Antibody variants against a Streptomyces regulator

The target is a predicted transcriptional regulator from Streptomyces, or possibly one domain of it. The site modelled here spanned several helices, a pair of strand segments and the neighbouring loops, mixing basic side chains with aromatic and small polar ones.

Target sequence: MNARRSRSPGGLEREVIACLAAAGDPRTASEVQAELGDGLAYNTVLTALSRLYVKGVLQRSPRGRAFAYRLAGGGAVDAEAAVTAHRMRMLLEAGKDRTSVLARFVGSLDEETEILLRALLDESERQDKP

Starting antibody Fv: VH: QVQLVQSGAEVKKPGSSVKVSCKASGYIFAHYSIHWVRQAPGQGLEWMGEIILFMGKTDYNQRFKGRVTITADESTSTAYMELSSLRSEDTAVYYCARMPPDSGHDSPIWGQGTLVTVSS VL: DIVMTQTPLSLSVTPGQPASISCRSSQSLLDEDGYSDLHWYLQKPGQSPQLLIYEASNRASGVPDRFSGSGSGTDFTLKISRVEAEDVGVYYCMQSLEDPYTFGQGTKLEIK

The two are predicted to dock like this:
């Protein structure tokens, strides 16, 4: 909608996470909008909250005519890691040559990170096996 | 079960008005926006506007502003769309819906549609 | 208004074969958080539209995994890996980046 200020991709979501982490209690979209200010449209804030909820970053519960949102757990650091991981996936899906992008990404990793990535992939495969 | 149930088909004369209702059930009505979309026979879909219930705010497609009025009654969980100064080209099926971005992840639902026929 | 252009407008597919539908917008659909505000609907004969894909690539609940969406910016694609008889209907892309929300013209999918 009518965002008045350019942000980095995921910038509003990060601001919402910071707002909810500082609050320490559940907040409605109106309360988050008021805290962030800067002429943000209500629907813009609500969309960010809804997306974070769908990603499992936030929980919500009914509060009168609205939902109140809170961090699902793990605090702001874990929430931001989830947003960053989602952004990485979106970048991968936006390109037309996934294999080449992944090859270049993996080829750019230092040895320690490559070993970690292998271990994480192996762990994920064992948990998903029927 | 989440449902949007619309009022029945109507036949109207040019120059009159029609008011279509959309009754929501199975969820807290004010939590989601309600959108209105129409489809003329054999044609595509056209967004008419929305009501953002928790703000009491409406947004309209400019091509309909001045002829369309979207309202809601929270006590009956019912949204309404009224189209005035009807013309034959307003003959269409009219839908109410919960739509992205706010409802795409939360079980999107469309009403069954209401045929409005405008003829002499 | 953002113009949404679909190609093809009609498609006839042998059961079991893949199908691909393109949607192009007159301007980028990338929002401030990096999402593409592009969605795909299927309207089966005699039914209301149903959401298939939201935000370019996410399948809505209950949608079979033979449906996939891809693309970013102005060019988007819906793919059906193996067309089945129940996939018959009209497919629409829709943008929700700015008012008014706008739909593509529709792509009618039929079985040969």
């Amino acid at each position: 909608m009518n965002a008045r200020r350019s942000r980095s991709p995921g910038g509003l979501e990060r601001e919402v996470i910071a707002c909810l982490a500082a609050a320490g209690d559940p907040r409605t979209a109106s309360e988050v909008q008021a805290e962030l200010g800067d002429g943000l449209a209500y629907n813009t804030v609500l969309t960010a909250l809804s997306r974070l909820y769908v990603k499992g970053v936030l929980q919500r519960s009914p509060r009168g005519r609205a939902f109140a949102y809170r961090l699902a757990g793990g605090g702001a650091v874990d929430a931001e890691a989830a947003v960053t991981a989602h952004r990485m996936r979106m970048l991968l899906e936006a390109g037309k040559d996934r294999t080449s992008v992944l090859a270049r990404f993996v080829g750019s990793l230092d040895e320690e990170t490559e070993i970690l990535l292998r271990a994480l992939l192996d762990e994920s495969e064992r948990q998903d096996k029927p | 079960q989440v449902q949007l149930v619309q009022s029945g088909a109507e036949v109207k004369k040019p120059g009159s008005s029609v008011k279509v209702s959309c009754k929501a059930s199975g969820y807290i009505f004010a939590h989601y926006s309600i959108h209105w979309v129409r489809q003329a026979p054999g044609q595509g879909l056209e967004w008419m506007g929305e009501i953002i219930l928790f703000m009491g705010k409406t947004d309209y497609n400019q091509r309909f502003k001045g002829r369309v009025t979207i309202t809601a009654d929270e006590s009956t969980s019912t949204a309404y769309m009224e189209l005035s100064s009807l013309r034959s080209e307003d003959t269409a099926v009219y839908y109410c819906a919960r739509m992205p971005p706010d409802s795409g992840h939360d079980s999107p639902i469309w009403g069954q549609g209401t045929l409005v026929t405008v003829s002499s | 208004d953002i113009v949404m252009t679909q190609t093809p407008l009609s498609l006839s597919v042998t059961p079991g074969q893949p199908a691909s539908i393109s949607c192009r917008s007159s301007q980028s659909l990338l929002d401030e958080d990096g999402y593409s505000d592009l969605h795909w609907y299927l309207q089966k004969p005699g039914q209301s539209p149903q959401l298939l894909i939201y935000e370019a690539s996410n399948r809505a609940s209950g949608v079979p995994d033979r449906f996939s969406g891809s693309g970013s910016g102005t060019d988007f694609t819906l793919k059906i890996s193996r067309v089945e008889a129940e996939d018959v209907g009209v497919y629409y892309c829709m943008q929700s980046l700015e008012d008014p929300y706008t739909f593509g013209q529709g792509t009618k999918l039929e079985i040969k």

Residues are numbered sequentially along each chain, not by an antibody scheme. Every structure and every effect on binding described here was predicted by computation, not measured. Each round applied an edit to the working design, meaning the best variant so far, and was judged against it.

1. Heavy-chain M55Q, in CDR-H2, came out ahead in the prediction and entered the working design. Both methionine and glutamine lay against target Y42, so the contacts did not explain the gain. A polar amide may simply have suited the surroundings better while preserving the packing.

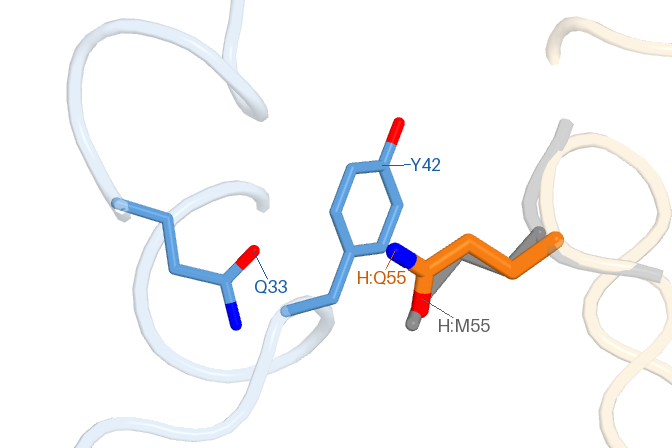
Heavy-chain M55Q with target Q33 and Y42, showing the old side chain in gray, the new one in orange and target residues in blue. In every panel, a dashed line is a polar contact in that particular model; the description keeps to bonds found in a majority of the models.

2. Heavy-chain F54Y, next door, ranked about level and was not kept. Either ring rested against target Y42, R65 and A66, and the backbone hydrogen bond to R65 persisted. The added hydroxyl found no new partner.

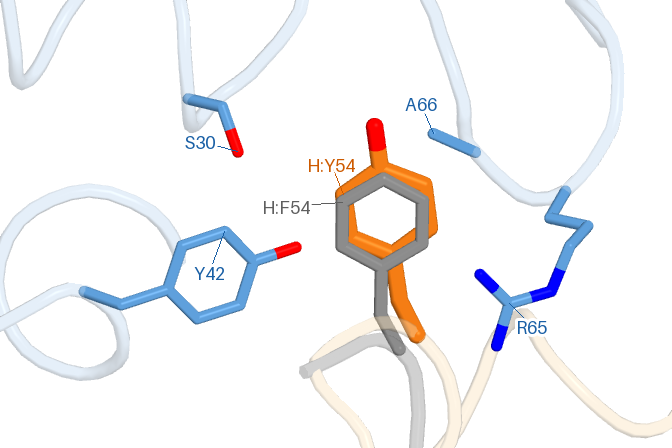
Heavy-chain F54Y with target S30, Y42, R65 and A66.

3. Light-chain Y35D, in CDR-L1, was far inferior by the score, so tyrosine stayed. It had hydrogen-bonded to target E13 and K55 while nestling against E13, R51, H86 and M90. The variant could not be placed reliably on the target, leaving its contacts unknown. A short aspartate would plausibly forfeit the ring's packing and bring negative charge near target E13.

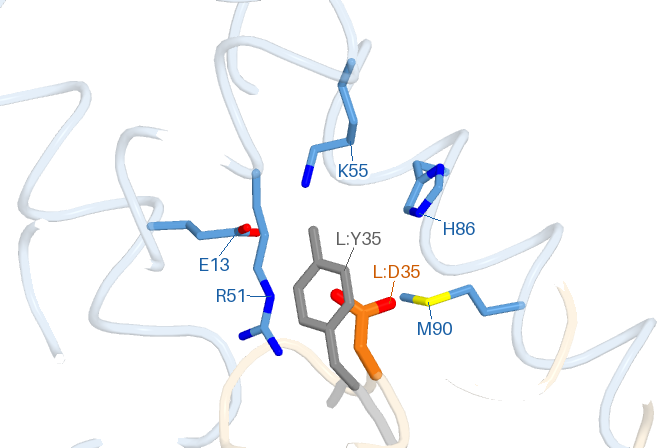
Light-chain Y35D, laid onto the earlier design's pose, with target E13, R51, K55, H86 and M90.

4. With light-chain S57H, in CDR-L2, predicted affinity was essentially unchanged, and serine was retained. Serine had formed a hydrogen bond to target E93, whereas histidine made no consistent contact. That bond therefore seemed to contribute little.

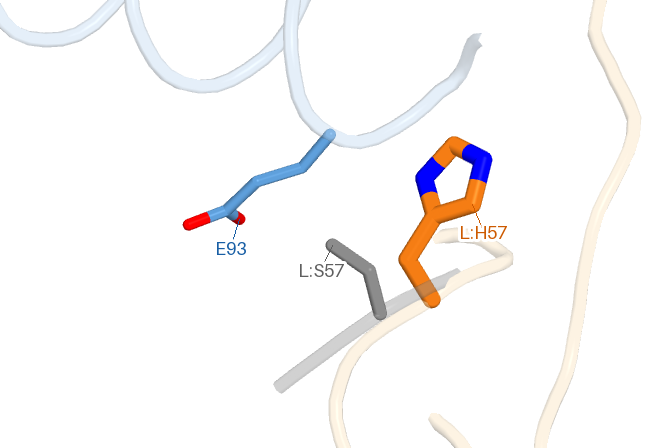
Light-chain S57H with target E93.

5. Light-chain E32D, in CDR-L1, came out about even and was set aside. Glutamate had contacted target R7 and L12, with a salt bridge to R7 and a main-chain hydrogen bond to the G10 backbone. The shorter aspartate only grazed target G11. Contacts with a loop near a chain's end can be worth little, perhaps because the loop is mobile.

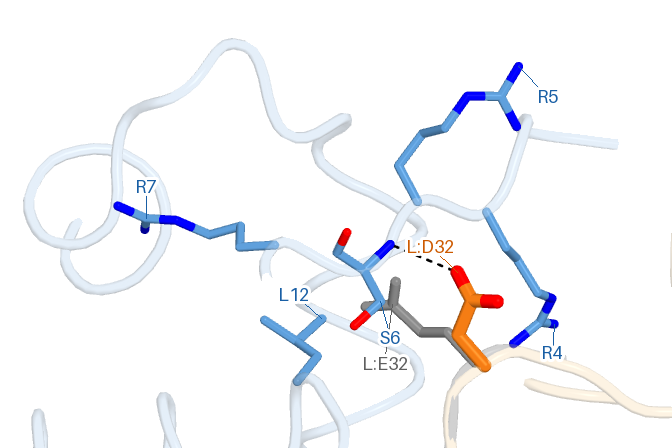
Light-chain E32D with target R4, R5, S6, R7 and L12.

6. Heavy-chain P101T, in CDR-H3, made no appreciable difference to the ranking, and proline remained. Its packing against target T47 gave way to a hydrogen bond from the threonine backbone to the same residue, apparently an even trade.

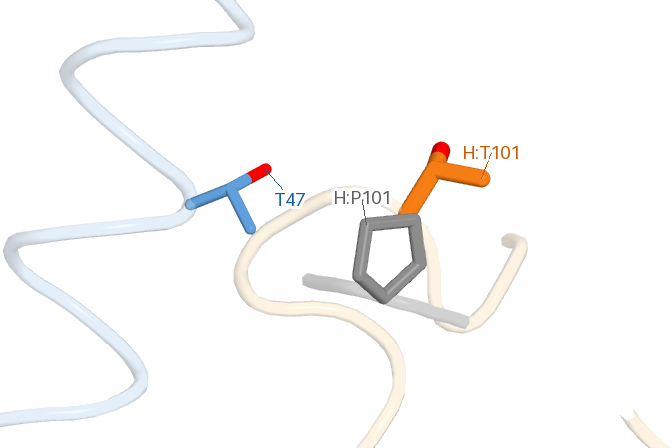
Heavy-chain P101T with target T47.

7. Heavy-chain Y32E, in CDR-H1, was comparable by the score and was not adopted. Tyrosine had only brushed target R60 and F67, and glutamate held no lasting contact. Elsewhere, heavy-chain L53 and F54 lost their backbone hydrogen bonds to target R65, and F54 its packing there, without evident net cost.

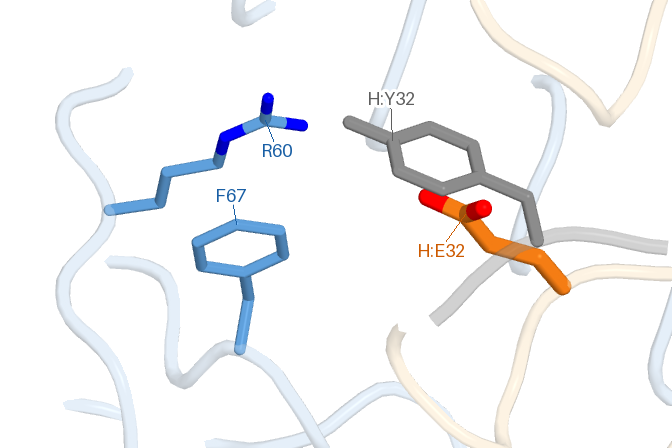
Heavy-chain Y32E with target R60 and F67.

8. Heavy-chain Y32K was predicted to diminish binding sharply and was discarded. No dependable arrangement of the complex emerged. Since glutamate had been tolerated, losing the ring's light contacts was an unlikely cause. Repulsion between lysine and target R60 was a more plausible one.

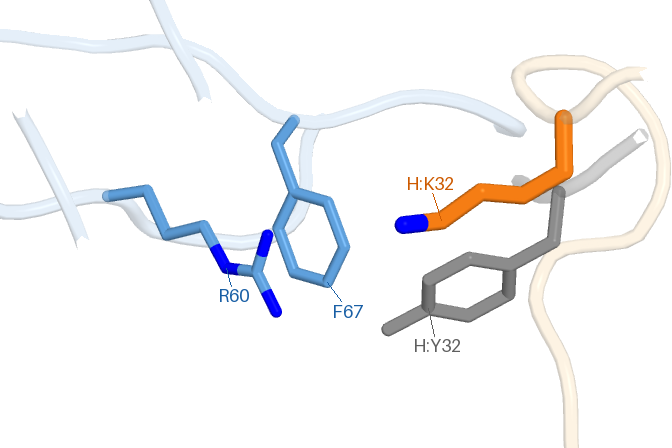
Heavy-chain Y32K with target R60 and F67.

9. Heavy-chain F54E ranked higher and joined M55Q in the working design. Glutamate gave up packing against target R65 but kept the backbone hydrogen bond to it, still lay against Y42 and A66, and added a hydrogen bond to Y42. Nearby, heavy-chain H31 gained contact with target P62 and a hydrogen bond to the G64 backbone, while heavy-chain Y32 bonded to target R60. A carboxylate that accepted a hydrogen bond near an arginine probably suited this spot better than either aromatic ring.

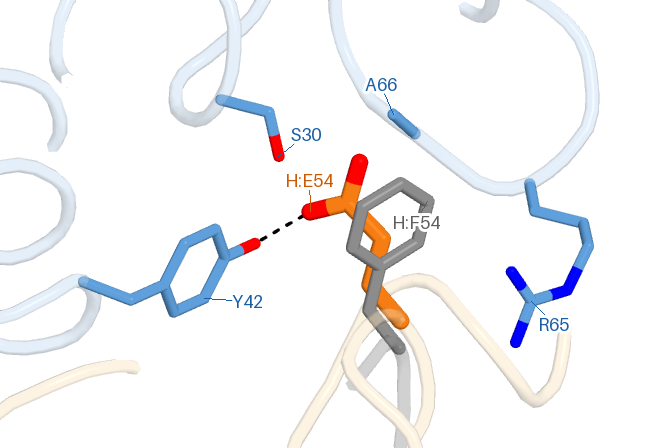
Heavy-chain F54E with target S30, Y42, R65 and A66.

10. Light-chain Y35L fell far behind in the prediction and was dropped. Leucine touched only target R51, losing tyrosine's hydrogen bonds to E13 and K55 and its packing with E13 and M90. Light-chain D33 also lost hydrogen bonds to target G10 and R87. New contacts from heavy-chain Q55 to target Q33 and from light-chain E32 to target T44 did not compensate. Together with round 3, this suggested that neither a small acid nor a plain hydrophobe could replace a ring tipped with a hydroxyl.

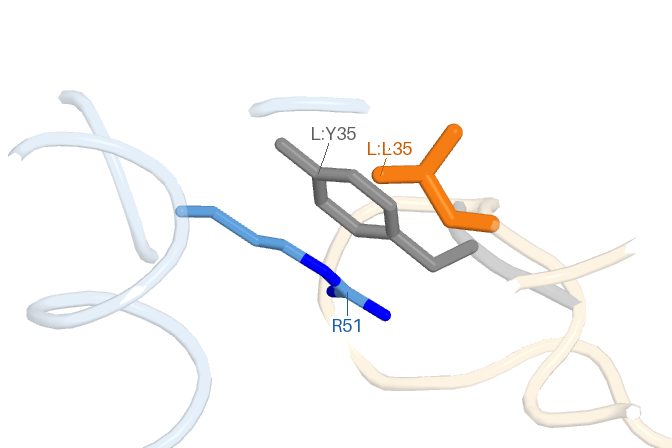
Light-chain Y35L with target R51, the old binder laid onto the new pose.

11. Heavy-chain H31L, in CDR-H1, left predicted affinity about the same, so histidine stayed. Leucine still sat against target P62, A66 and F67, but lacked the R65 contact and the hydrogen bonds to the G64 and A66 backbones. Heavy-chain I28 gained contact with target P62, and light-chain D33 lost its hold on target G10. Covering this patch seemed to matter more than hydrogen-bonding to it.

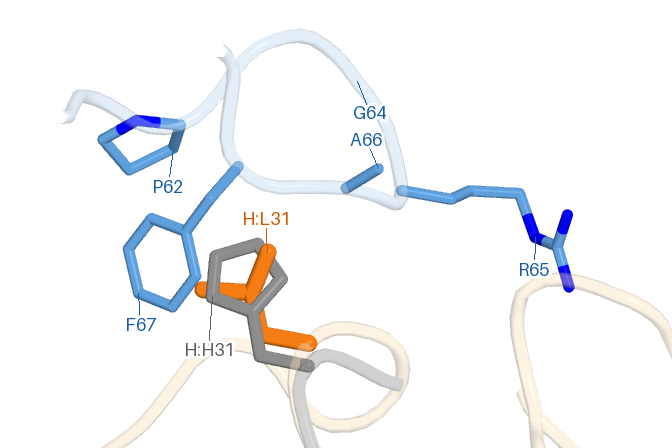
Heavy-chain H31L with target P62, G64, R65, A66 and F67.

12. Heavy-chain D59N, in CDR-H2, roughly tied with the working design and was not carried forward. Acid and amide alike only skimmed target N43, consistent with a peripheral position where charge mattered little.

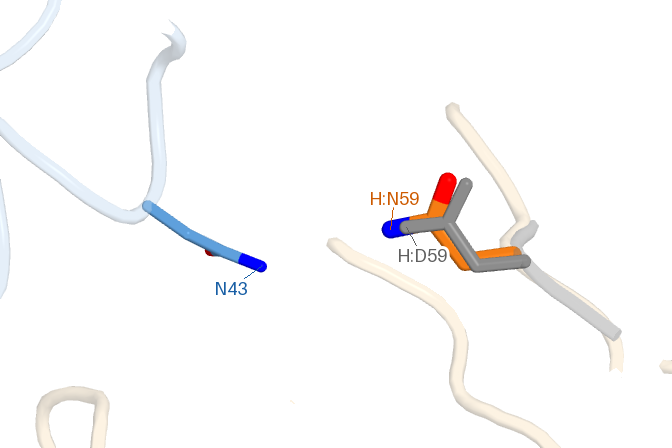
Heavy-chain D59N with target N43.

13. For heavy-chain E54R, predicted affinity was lower, and glutamate was kept. Arginine preserved the hydrogen bonds to target Y42 and R65 and the packing with Y42 and A66, even adding packing against R65. However, heavy-chain Q55 lost a hydrogen bond to target S30, and light-chain E55 lost packing with target R51. Those losses, or a positive charge beside target R65, may have outweighed the added contact.

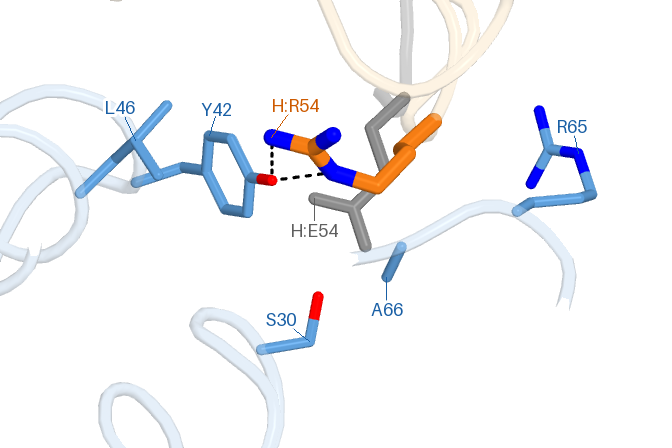
Heavy-chain E54R with target S30, Y42, L46, R65 and A66.

14. Heavy-chain A30E, in CDR-H1, ranked much the same and was passed over. Like alanine, glutamate leaned on target R65, and it formed no salt bridge despite the opposite charges. A new backbone hydrogen bond from heavy-chain D102 to target S50 brought no clear advantage.

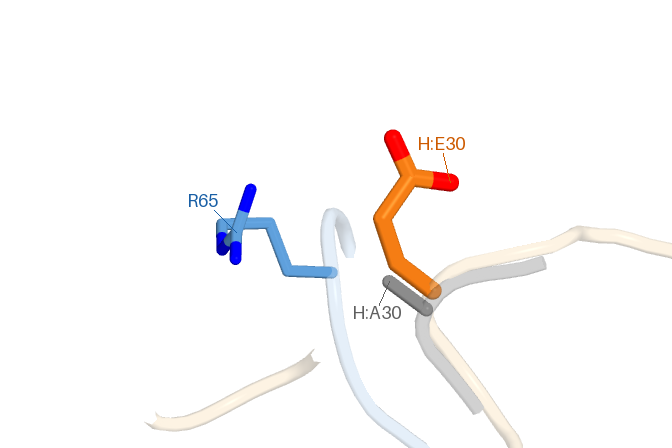
Heavy-chain A30E with target R65.

15. Heavy-chain A30T was predicted to boost binding and became part of the working design. Threonine kept alanine's packing against target R65 and added a hydrogen bond to that residue's backbone. Meanwhile, heavy-chain Q55 gained a hydrogen bond to target Q33, and heavy-chain Y32 lost its bond to target R60. A hydroxyl on a short side chain probably had the reach needed to meet the target's main chain.

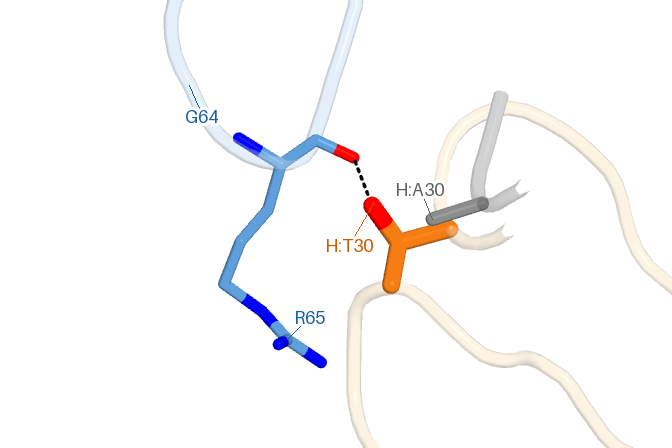
Heavy-chain A30T with target G64 and R65.

16. Heavy-chain T30K ranked far lower, leaving threonine in place. Lysine still touched target R65 but lost the hydrogen bond to its backbone, and heavy-chain E54 lost one to target S30. Gains between heavy-chain I28 and target P62, heavy-chain Y32 and target R60, and light-chain S57 and target E93 did not offset this. Alanine and glutamate had also lacked the backbone bond, so repulsion from target R65 likely added to the penalty.

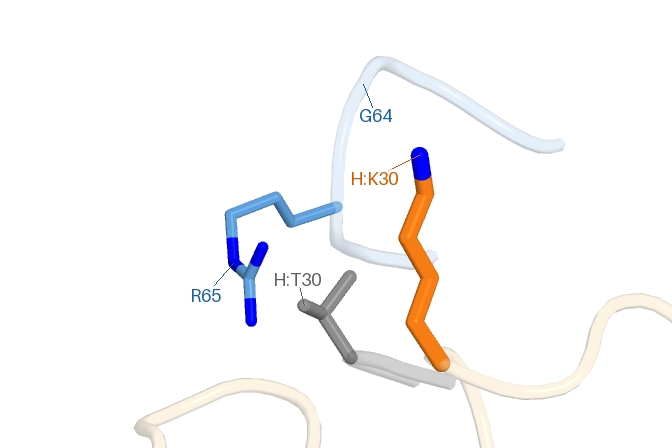
Heavy-chain T30K with target G64 and R65.

The best design overall carried heavy-chain A30T+F54E+M55Q and an unchanged light chain. It was far superior to the start by the score, and its interface was predicted with moderate confidence.

Final design: VH: QVQLVQSGAEVKKPGSSVKVSCKASGYIFTHYSIHWVRQAPGQGLEWMGEIILEQGKTDYNQRFKGRVTITADESTSTAYMELSSLRSEDTAVYYCARMPPDSGHDSPIWGQGTLVTVSS VL: DIVMTQTPLSLSVTPGQPASISCRSSQSLLDEDGYSDLHWYLQKPGQSPQLLIYEASNRASGVPDRFSGSGSGTDFTLKISRVEAEDVGVYYCMQSLEDPYTFGQGTKLEIK

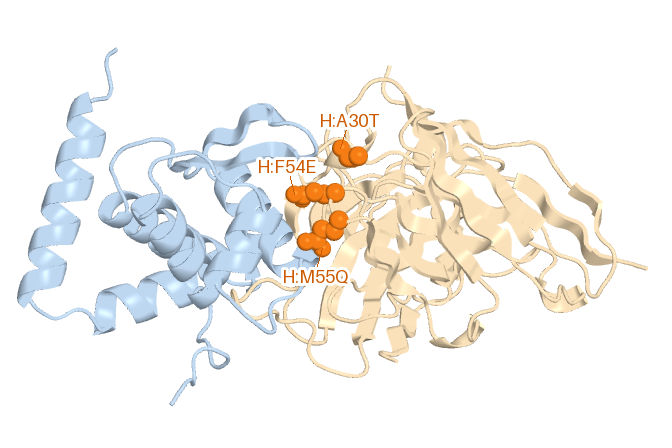
The whole final complex, with the target in pale blue, the binder in pale orange and side chains that differ from the start as orange spheres.

The predictions favored polar heavy-chain residues that packed and hydrogen-bonded at once: threonine at 30 against target R65, glutamate at 54 reaching target S30 and Y42, and glutamine at 55 lying on target Y42 while bonding to S30 and Q33. On the light chain they strongly favored keeping tyrosine at 35, among target E13, R51, K55 and M90. Acidic residues met the target's arginines, with light-chain D31, D37 and E55 at target R51, heavy-chain D106 at target R60 and heavy-chain E74 at target R65, although no round tested these pairs.

Heavy-chain 31, 59 and 101 and light-chain 32 and 57 tolerated the substitutions tried. The predictions argued against replacing light-chain Y35 with a smaller side chain, and against positive charge at heavy-chain 30, 32 or 54, near target R60 and R65. Negative charge alone was not enough at those heavy-chain positions: glutamate ranked higher only at 54, where it also made a specific hydrogen bond.